Student: Which surface does this nanobody cover on its target, an SsgA family sporulation and cell division regulator from Actinomycetes?

Target: MSHEEEFGFAFEERYRPLLAVLGVRPSTCRLTLTDEVLRVRFGPWLVLSPRHNVTGAEPSGPFSPLKAIGVHVSLADGGLTFGSSTTQGVCICFRRSVSGSEPLGLLRHPALTVTVEDPARLIALLTSESRPACP

Starting binder: QVQLVESGGGLVQAGGSLRLSCAASGSTSNIRVSGWYRQAPGKQRELVATILNSGSTYYADSVKGRFTISRDNAKNTVYLQMNSLKPEDTAVYYCRHLIREGSRSPAYWGQGTQVTVSS

Computed backbone of the complex, before any changes:
Amino acid sequence: MSHEEEFGFAFEERYRPLLAVLGVRPSTCRLTLTDEVLRVRFGPWLVLSPRHNVTGAEPSGPFSPLKAIGVHVSLADGGLTFGSSTTQGVCICFRRSVSGSEPLGLLRHPALTVTVEDPARLIALLTSESRPACP
Amino acid sequence: QVQLVESGGGLVQAGGSLRLSCAASGSTSNIRVSGWYRQAPGKQRELVATILNSGSTYYADSVKGRFTISRDNAKNTVYLQMNSLKPEDTAVYYCRHLIREGSRSPAYWGQGTQVTVSS
Repeated sequence: MSHEEEFGFAFEERYRPLLAVLGVRPSTCRLTLTDEVLRVRFGPWLVLSPRHNVTGAEPSGPFSPLKAIGVHVSLADGGLTFGSSTTQGVCICFRRSVSGSEPLGLLRHPALTVTVEDPARLIALLTSESRPACP
Repeated sequence: QVQLVESGGGLVQAGGSLRLSCAASGSTSNIRVSGWYRQAPGKQRELVATILNSGSTYYADSVKGRFTISRDNAKNTVYLQMNSLKPEDTAVYYCRHLIREGSRSPAYWGQGTQVTVSS
């Protein structure tokens, strides 16, 4: 049986009404990680990537609400943010950029930032294959 | 360059305690993620504990309630307090840091310290 790890998103209460207008609620947001696939659902938005396409993950935040709450694309590097809180997130980096900010898949993103619950667990799972560094 | 040095390993009887230390030396103290991993002979390296720069922690199920990860930012040192040790905890323990260097956060690993728990 494949093992599946699931992560909910951490929601700041003051942004819940705005996020709900977008269809983004705790029940419609989930990150799923299996041996083969990373699947991130954020309301009506979906990012799907092979697990081997993930090259790293690191903590991110705190964020400005204007740059983080909801769905944002960075003009500087094209990074995508699925944000439900401003305090802490995980930036996931990809070897081959992913789609998911719009239904046609025309926009590609080299990184995805997610404001999930339990960010230490997600980072640990996504970076467990690192080898000892050479001096 | 950054170097990590583990210490505190050794031989201990089951039920005993050890405290591992991982001192980072080098150019910066901008450590984003710290963790302890272990590798028993013939097995793959497994995660033991992680601590983020925010203070958030995660523990493997096999060590929850017995091990505690902590960090002293002033000393650039991460600790693993291991209590109620079992023979199955016998392994080489490695510390790992993700350290921010400009636009990248490379991972650094220590050389490992042996922990042996006798029955």

Tutor: It covers the target's helix from P119 to T127, the strand containing E58 and P59, and loop residues Q88 and R131. The structures and all effects on binding are computed, not measured. Numbering runs sequentially along each chain, and every swap is in the binder, made on the best design so far, the parent sequence.

Student: What about V to N at position 33, T to I at 57 and L to I at 98? V33 in CDR1 rests against target P59 and I123, while T57 in CDR2 and L98 in CDR3 graze target A120 and A57, respectively.

Tutor: This variant is predicted to bind far worse, with no reliable placement. Polar asparagine may suit that nonpolar patch poorly, though no swap is isolated.

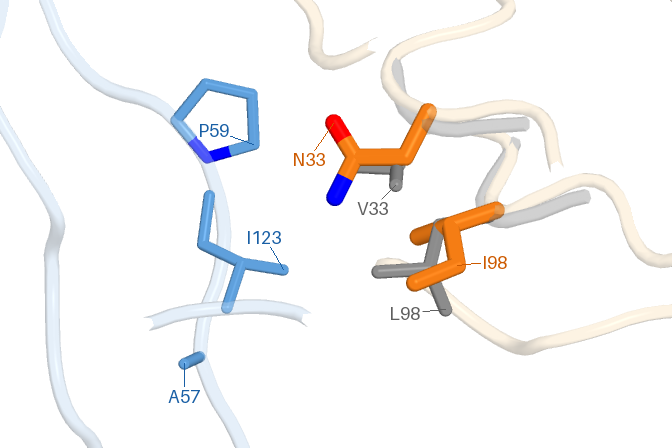
V to N at 33 and L to I at 98 are overlaid on the parent's pose, with old side chains gray, new ones orange, and target A57, P59 and I123 blue. In every panel, a dashed line is a polar contact in that particular model; a bond that most other predictions lack is treated as absent in the text.

Student: And R to K at position 32, T to F at 57 and E to R at 101? R32 touches target P59 and hydrogen-bonds to its backbone, T57 grazes target A120, and E101 in CDR3 has no steady partner.

Tutor: That scores above the start and becomes the parent sequence. K32 still touches target P59 but lacks the hydrogen bond, F57 only brushes target A120, and R101 has no lasting contact. These contacts don't explain the gain.

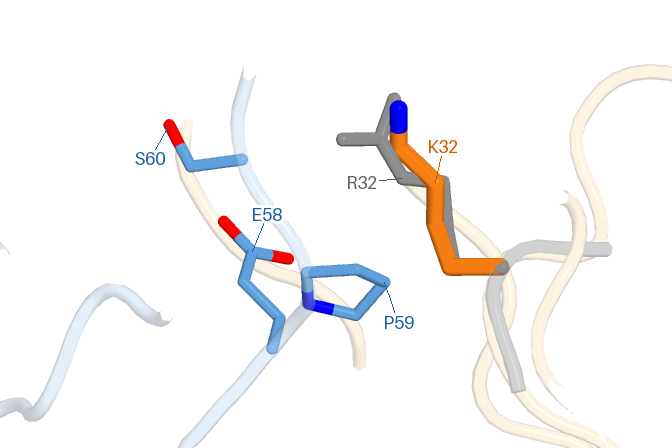
R to K at 32 appears beside target E58, P59 and S60.

Student: What of F to M at position 57 alone, where the ring brushes target A120?

Tutor: It scores about level, so F57 stays. Methionine makes the same faint contact, suggesting that the ring itself matters little.

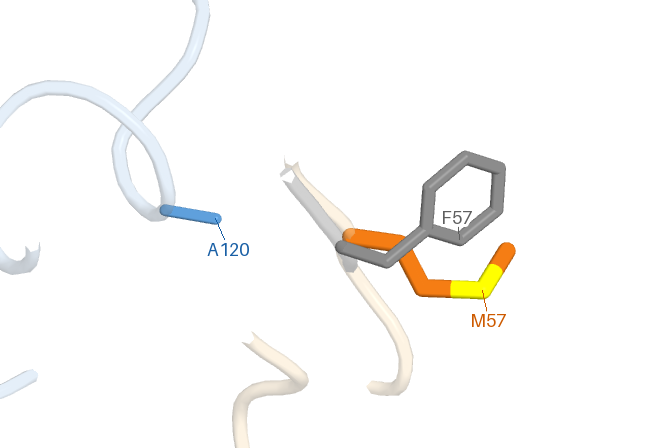
F to M at 57 is shown with target A120.

Student: How about L to D at position 52, N to M at 53 and F to L at 57? L52 in CDR2 lies against target P119, A120 and I123; N53 skims target P59, and F57 target A120.

Tutor: Together they are predicted to weaken binding greatly, and the pose becomes uncertain. Putting charged aspartate against a nonpolar helix face is a plausible cause.

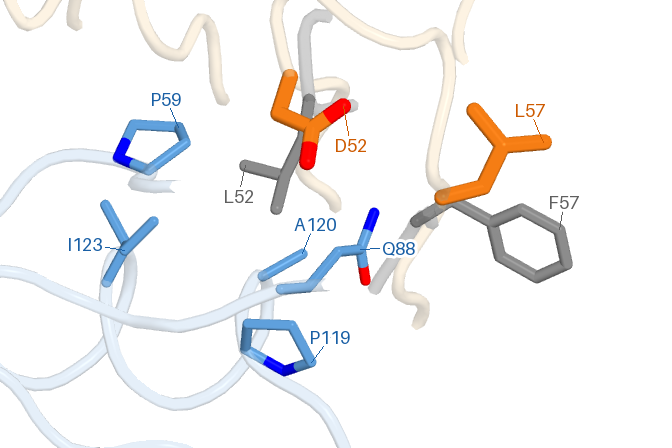
L to D at 52 and F to L at 57 appear near target P119, A120 and I123.

Student: And S to Y at position 56? This CDR2 serine hardly reaches target Q88 and A120.

Tutor: The variant is superior by the score, and Y56 is carried forward. Tyrosine settles against target Q88 and P119, its broad ring probably covering surface that serine leaves open.

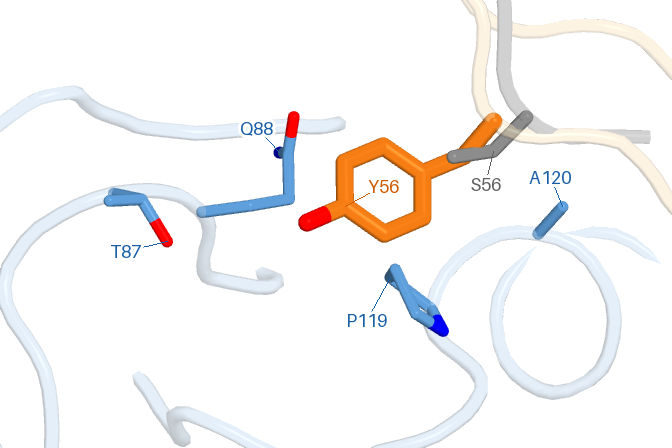
S to Y at 56 is shown with target Q88, P119 and A120.

Student: What about F to D at position 57, Y to R at 58 and L to Q at 98? In this parent, F57 grazes target D118 and A120, Y58 in CDR2 leans on target A120 and R121, and L98 meets target T127.

Tutor: It scores far below the parent sequence, without a dependable pose. Arginine near target R121 and aspartate near target D118 could each face like-charge repulsion.

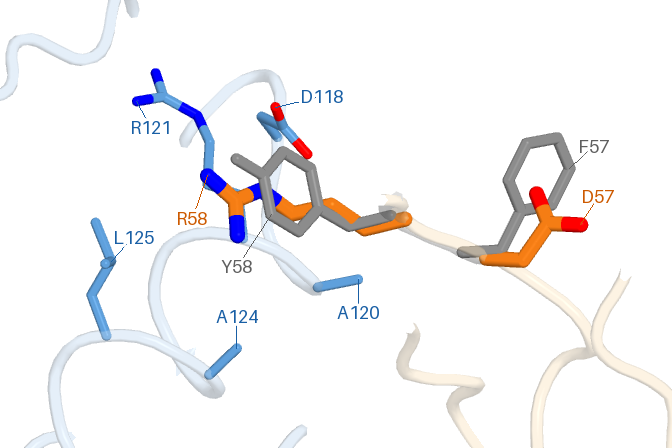
Y to R at 58 and F to D at 57 are overlaid on the parent's pose near target D118, A120 and R121.

Student: Take N to I at position 53, S to T at 54 and Y to Q at 58. N53 skims target P59, S54 hydrogen-bonds to target Q88, and Y58 covers target A120 and R121.

Tutor: That combination is far inferior by the score, and its contacts cannot be trusted. Losing the tyrosine ring may contribute, but three swaps share the result.

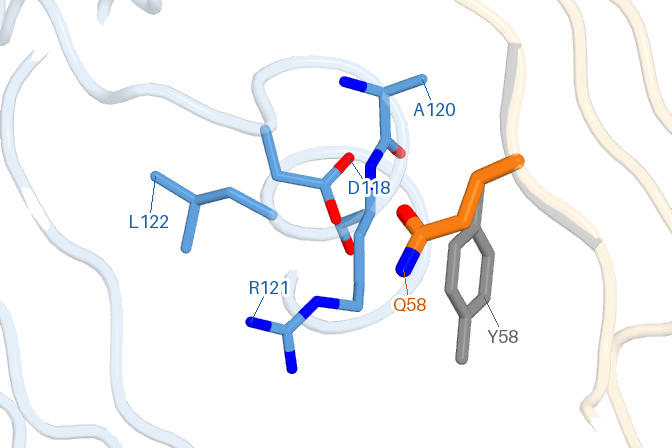
Y to Q at 58 is overlaid on the parent's pose beside target A120 and R121.

Student: What of T to M at position 50, Y to S at 56 and R to Y at 100? T50 sits against target A120 and A124, Y56 against target Q88 and P119, and R100 in CDR3 forms a salt bridge with target E58.

Tutor: It is predicted to bind much worse, with no clear placement. Tyrosine cannot supply the salt bridge, serine undoes the earlier gain, and methionine might crowd the helix.

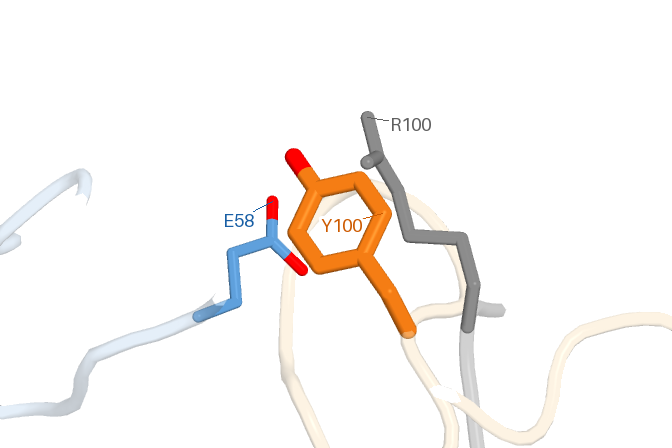
R to Y at 100 is overlaid on the parent's pose with target E58.

Student: And Y to S at position 58, R to Q at 100 and S to R at 105? Y58 contacts target A120 and R121, while target E58 takes a salt bridge from R100 and a hydrogen bond from S105.

Tutor: These swaps are predicted to weaken binding sharply, leaving the pose unresolved. They probably disturb the hold on helix and strand at once.

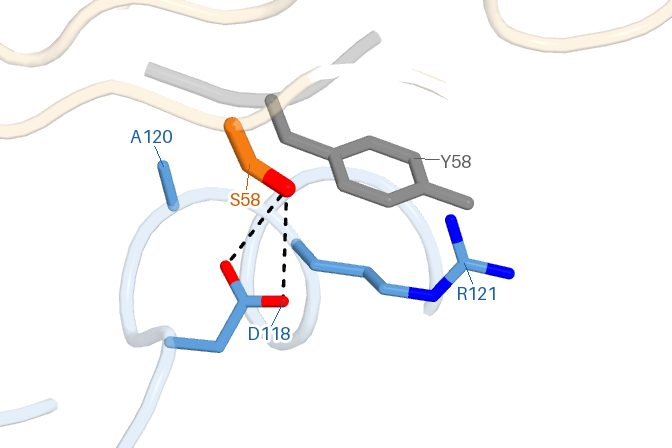
Y to S at 58 appears with target D118, A120 and R121.

Student: How about T to S at position 50, S to T at 54 and Y to A at 56? T50 meets target A120 and A124, S54 hydrogen-bonds to target Q88, and Y56 covers target Q88 and P119.

Tutor: The variant scores far below its parent. T54 keeps the hydrogen bond, but S50 only brushes target A120 and A124, and A56 scarcely reaches target Q88 and A120. Lost packing from the two smaller side chains is the likely cost.

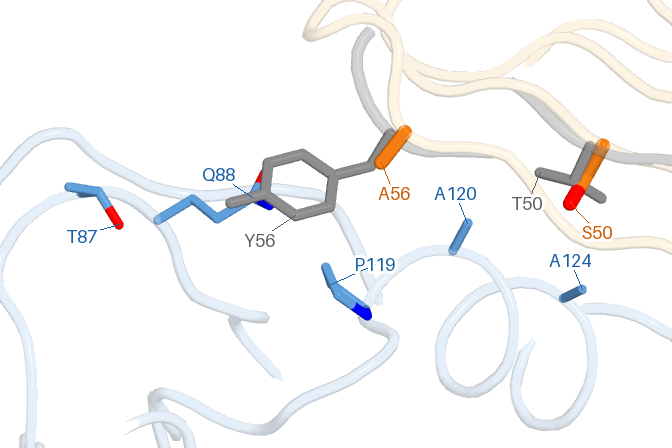
Y to A at 56 and T to S at 50 are shown with target Q88, P119, A120 and A124.

Student: Consider V to I at position 33, Y to R at 58 and L to Y at 98. V33 touches target P59 and I123, Y58 target A120 and R121, and L98 target T127.

Tutor: By the score it is far inferior, and no credible pose emerges. Replacing Y58 is again a suspect, although added bulk at the other positions could matter.

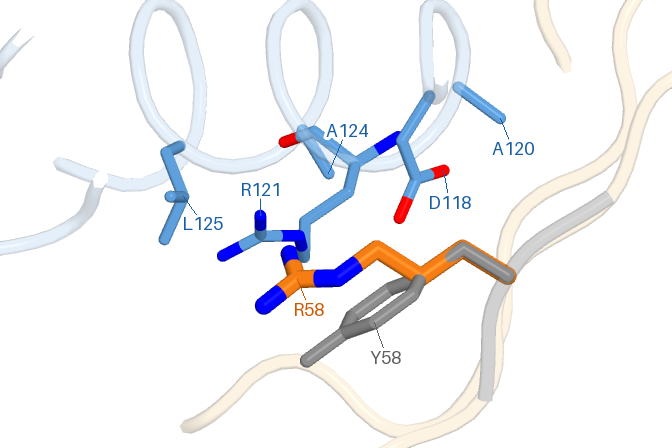
Y to R at 58 is overlaid on the parent's pose near target A120, R121 and A124.

Student: What does Y to Q at position 58 do alone, where the ring meets target A120 and R121?

Tutor: It is predicted to weaken binding greatly, with no reliable pose. This isolates Y58 as important, presumably because flexible, polar glutamine cannot replace a flat ring against the helix.

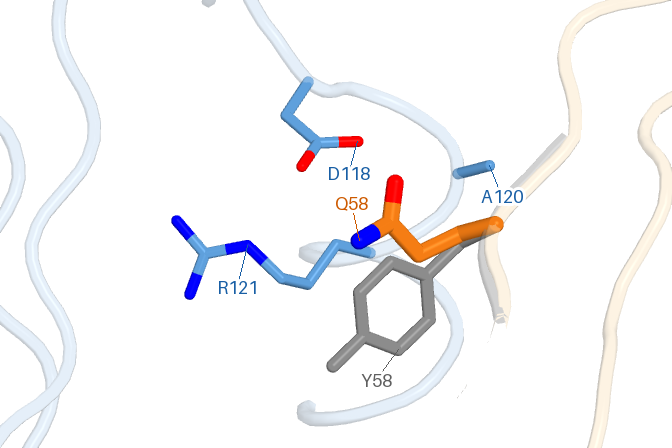
The single swap Y to Q at 58 is overlaid on the parent's pose with target D118, A120 and R121.

Student: And V to F at position 33, L to I at 52 and F to A at 57? V33 and L52 both touch target P59 and I123, L52 also meets target P119 and A120, and F57 grazes target D118 and A120.

Tutor: This one is predicted to bind far worse, and it sits differently. F33 lies on target A120 and R121, I52 keeps target A120 and I123, and the binder's A57 has no steady contact. Bulky phenylalanine may not fit where valine does.

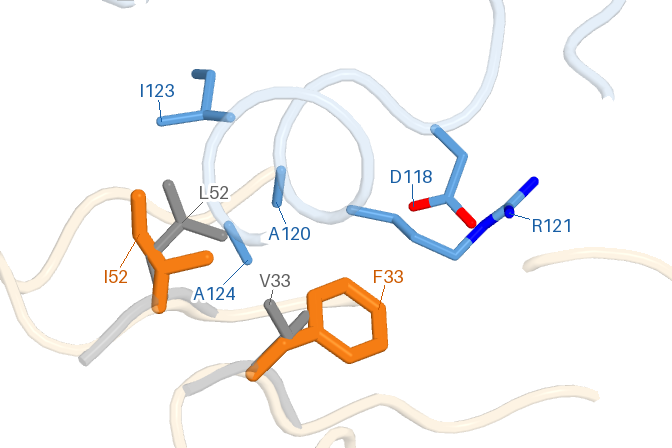
L to I at 52 and V to F at 33 appear near target A120, R121 and I123, with the parent overlaid on the new pose.

Student: What about N to V at position 53, which only skims target P59?

Tutor: Predicted binding is about unchanged, so N53 stays. Valine skims the same proline, suggesting a peripheral position.

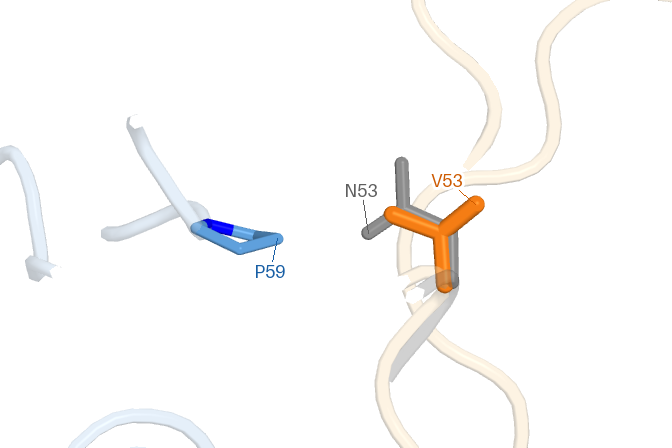
N to V at 53 is shown beside target P59.

Student: How about I to V at position 31, V to A at 33 and L to W at 98? I31 in CDR1 has no steady partner, V33 touches target P59 and I123, and L98 target T127.

Tutor: They are predicted to strengthen binding, and all three enter the parent sequence. W98 hydrogen-bonds to the backbone of target A57 and lies against target E58, P59 and I123. A33 keeps target P59, while V31 has no lasting contact. Alanine may make room for tryptophan to span strand and helix, though neither swap is isolated.

The pose also shifts. Framework Y37 gains a hydrogen bond to target T127, L52 reaches target Q88, and Y58 reaches target A124. The binder's R96 loses its hydrogen bonds to target T127, and R100 its salt bridge with target E58.

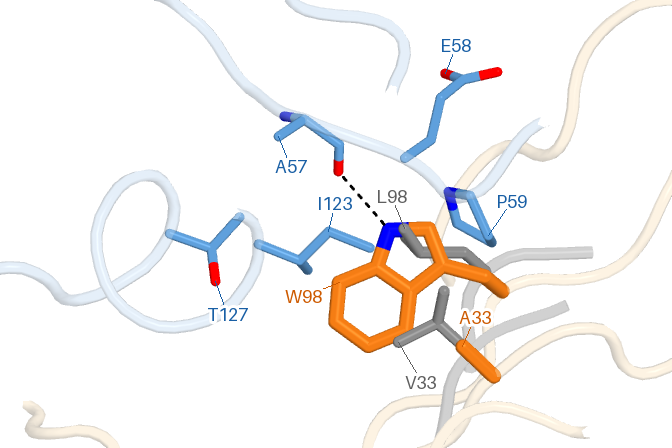
L to W at 98 and V to A at 33 appear with target A57, E58, P59 and I123, the parent overlaid on the new pose.

Student: And L to T at position 52, where leucine contacts target Q88, P119, A120 and I123?

Tutor: That scores far below the parent sequence. Threonine retains only target A120, and the binder's R104 stops packing against target E58. New contacts, from T50 to target A124 and the A120 backbone and from Y58 to target L125, don't compensate. Threonine is probably too short and polar for this patch.

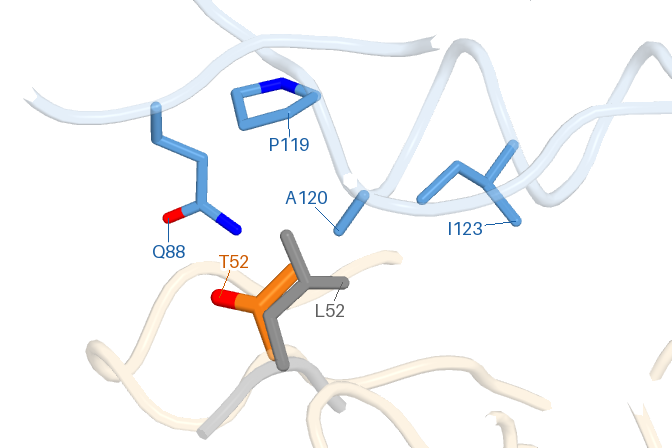
L to T at 52 is shown with target Q88, P119, A120 and I123.

Student: Which design is best overall?

Tutor: The one carrying V31, K32, A33, Y56, F57, W98 and R101. It is predicted to bind far better than the start, with a confidently modelled interface.

Its sequence: QVQLVESGGGLVQAGGSLRLSCAASGSTSNVKASGWYRQAPGKQRELVATILNSGYFYYADSVKGRFTISRDNAKNTVYLQMNSLKPEDTAVYYCRHWIRRGSRSPAYWGQGTQVTVSS

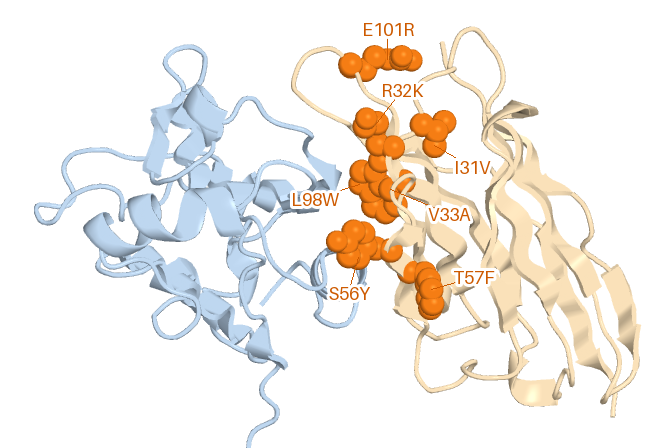
The final complex shows the target in pale blue, the binder in pale orange and side chains changed from the start as orange spheres.

Student: So what does this target want from a binder?

Tutor: The predictions favor broad nonpolar cover of its helix by CDR2: leucine at 52 and tyrosines at 56 and 58, each supported by a single swap. At the strand they favor tryptophan at 98 with a small residue at 33, though only as part of a combination. Polar partners complete the modelled interface: S54 for target Q88, Y37 for target T127, and R104 and S105 for target E58. Position 53 tolerates valine and 57 methionine. The predictions argue against short polar or charged residues at 52, shrinking 56 and removing the ring at 58.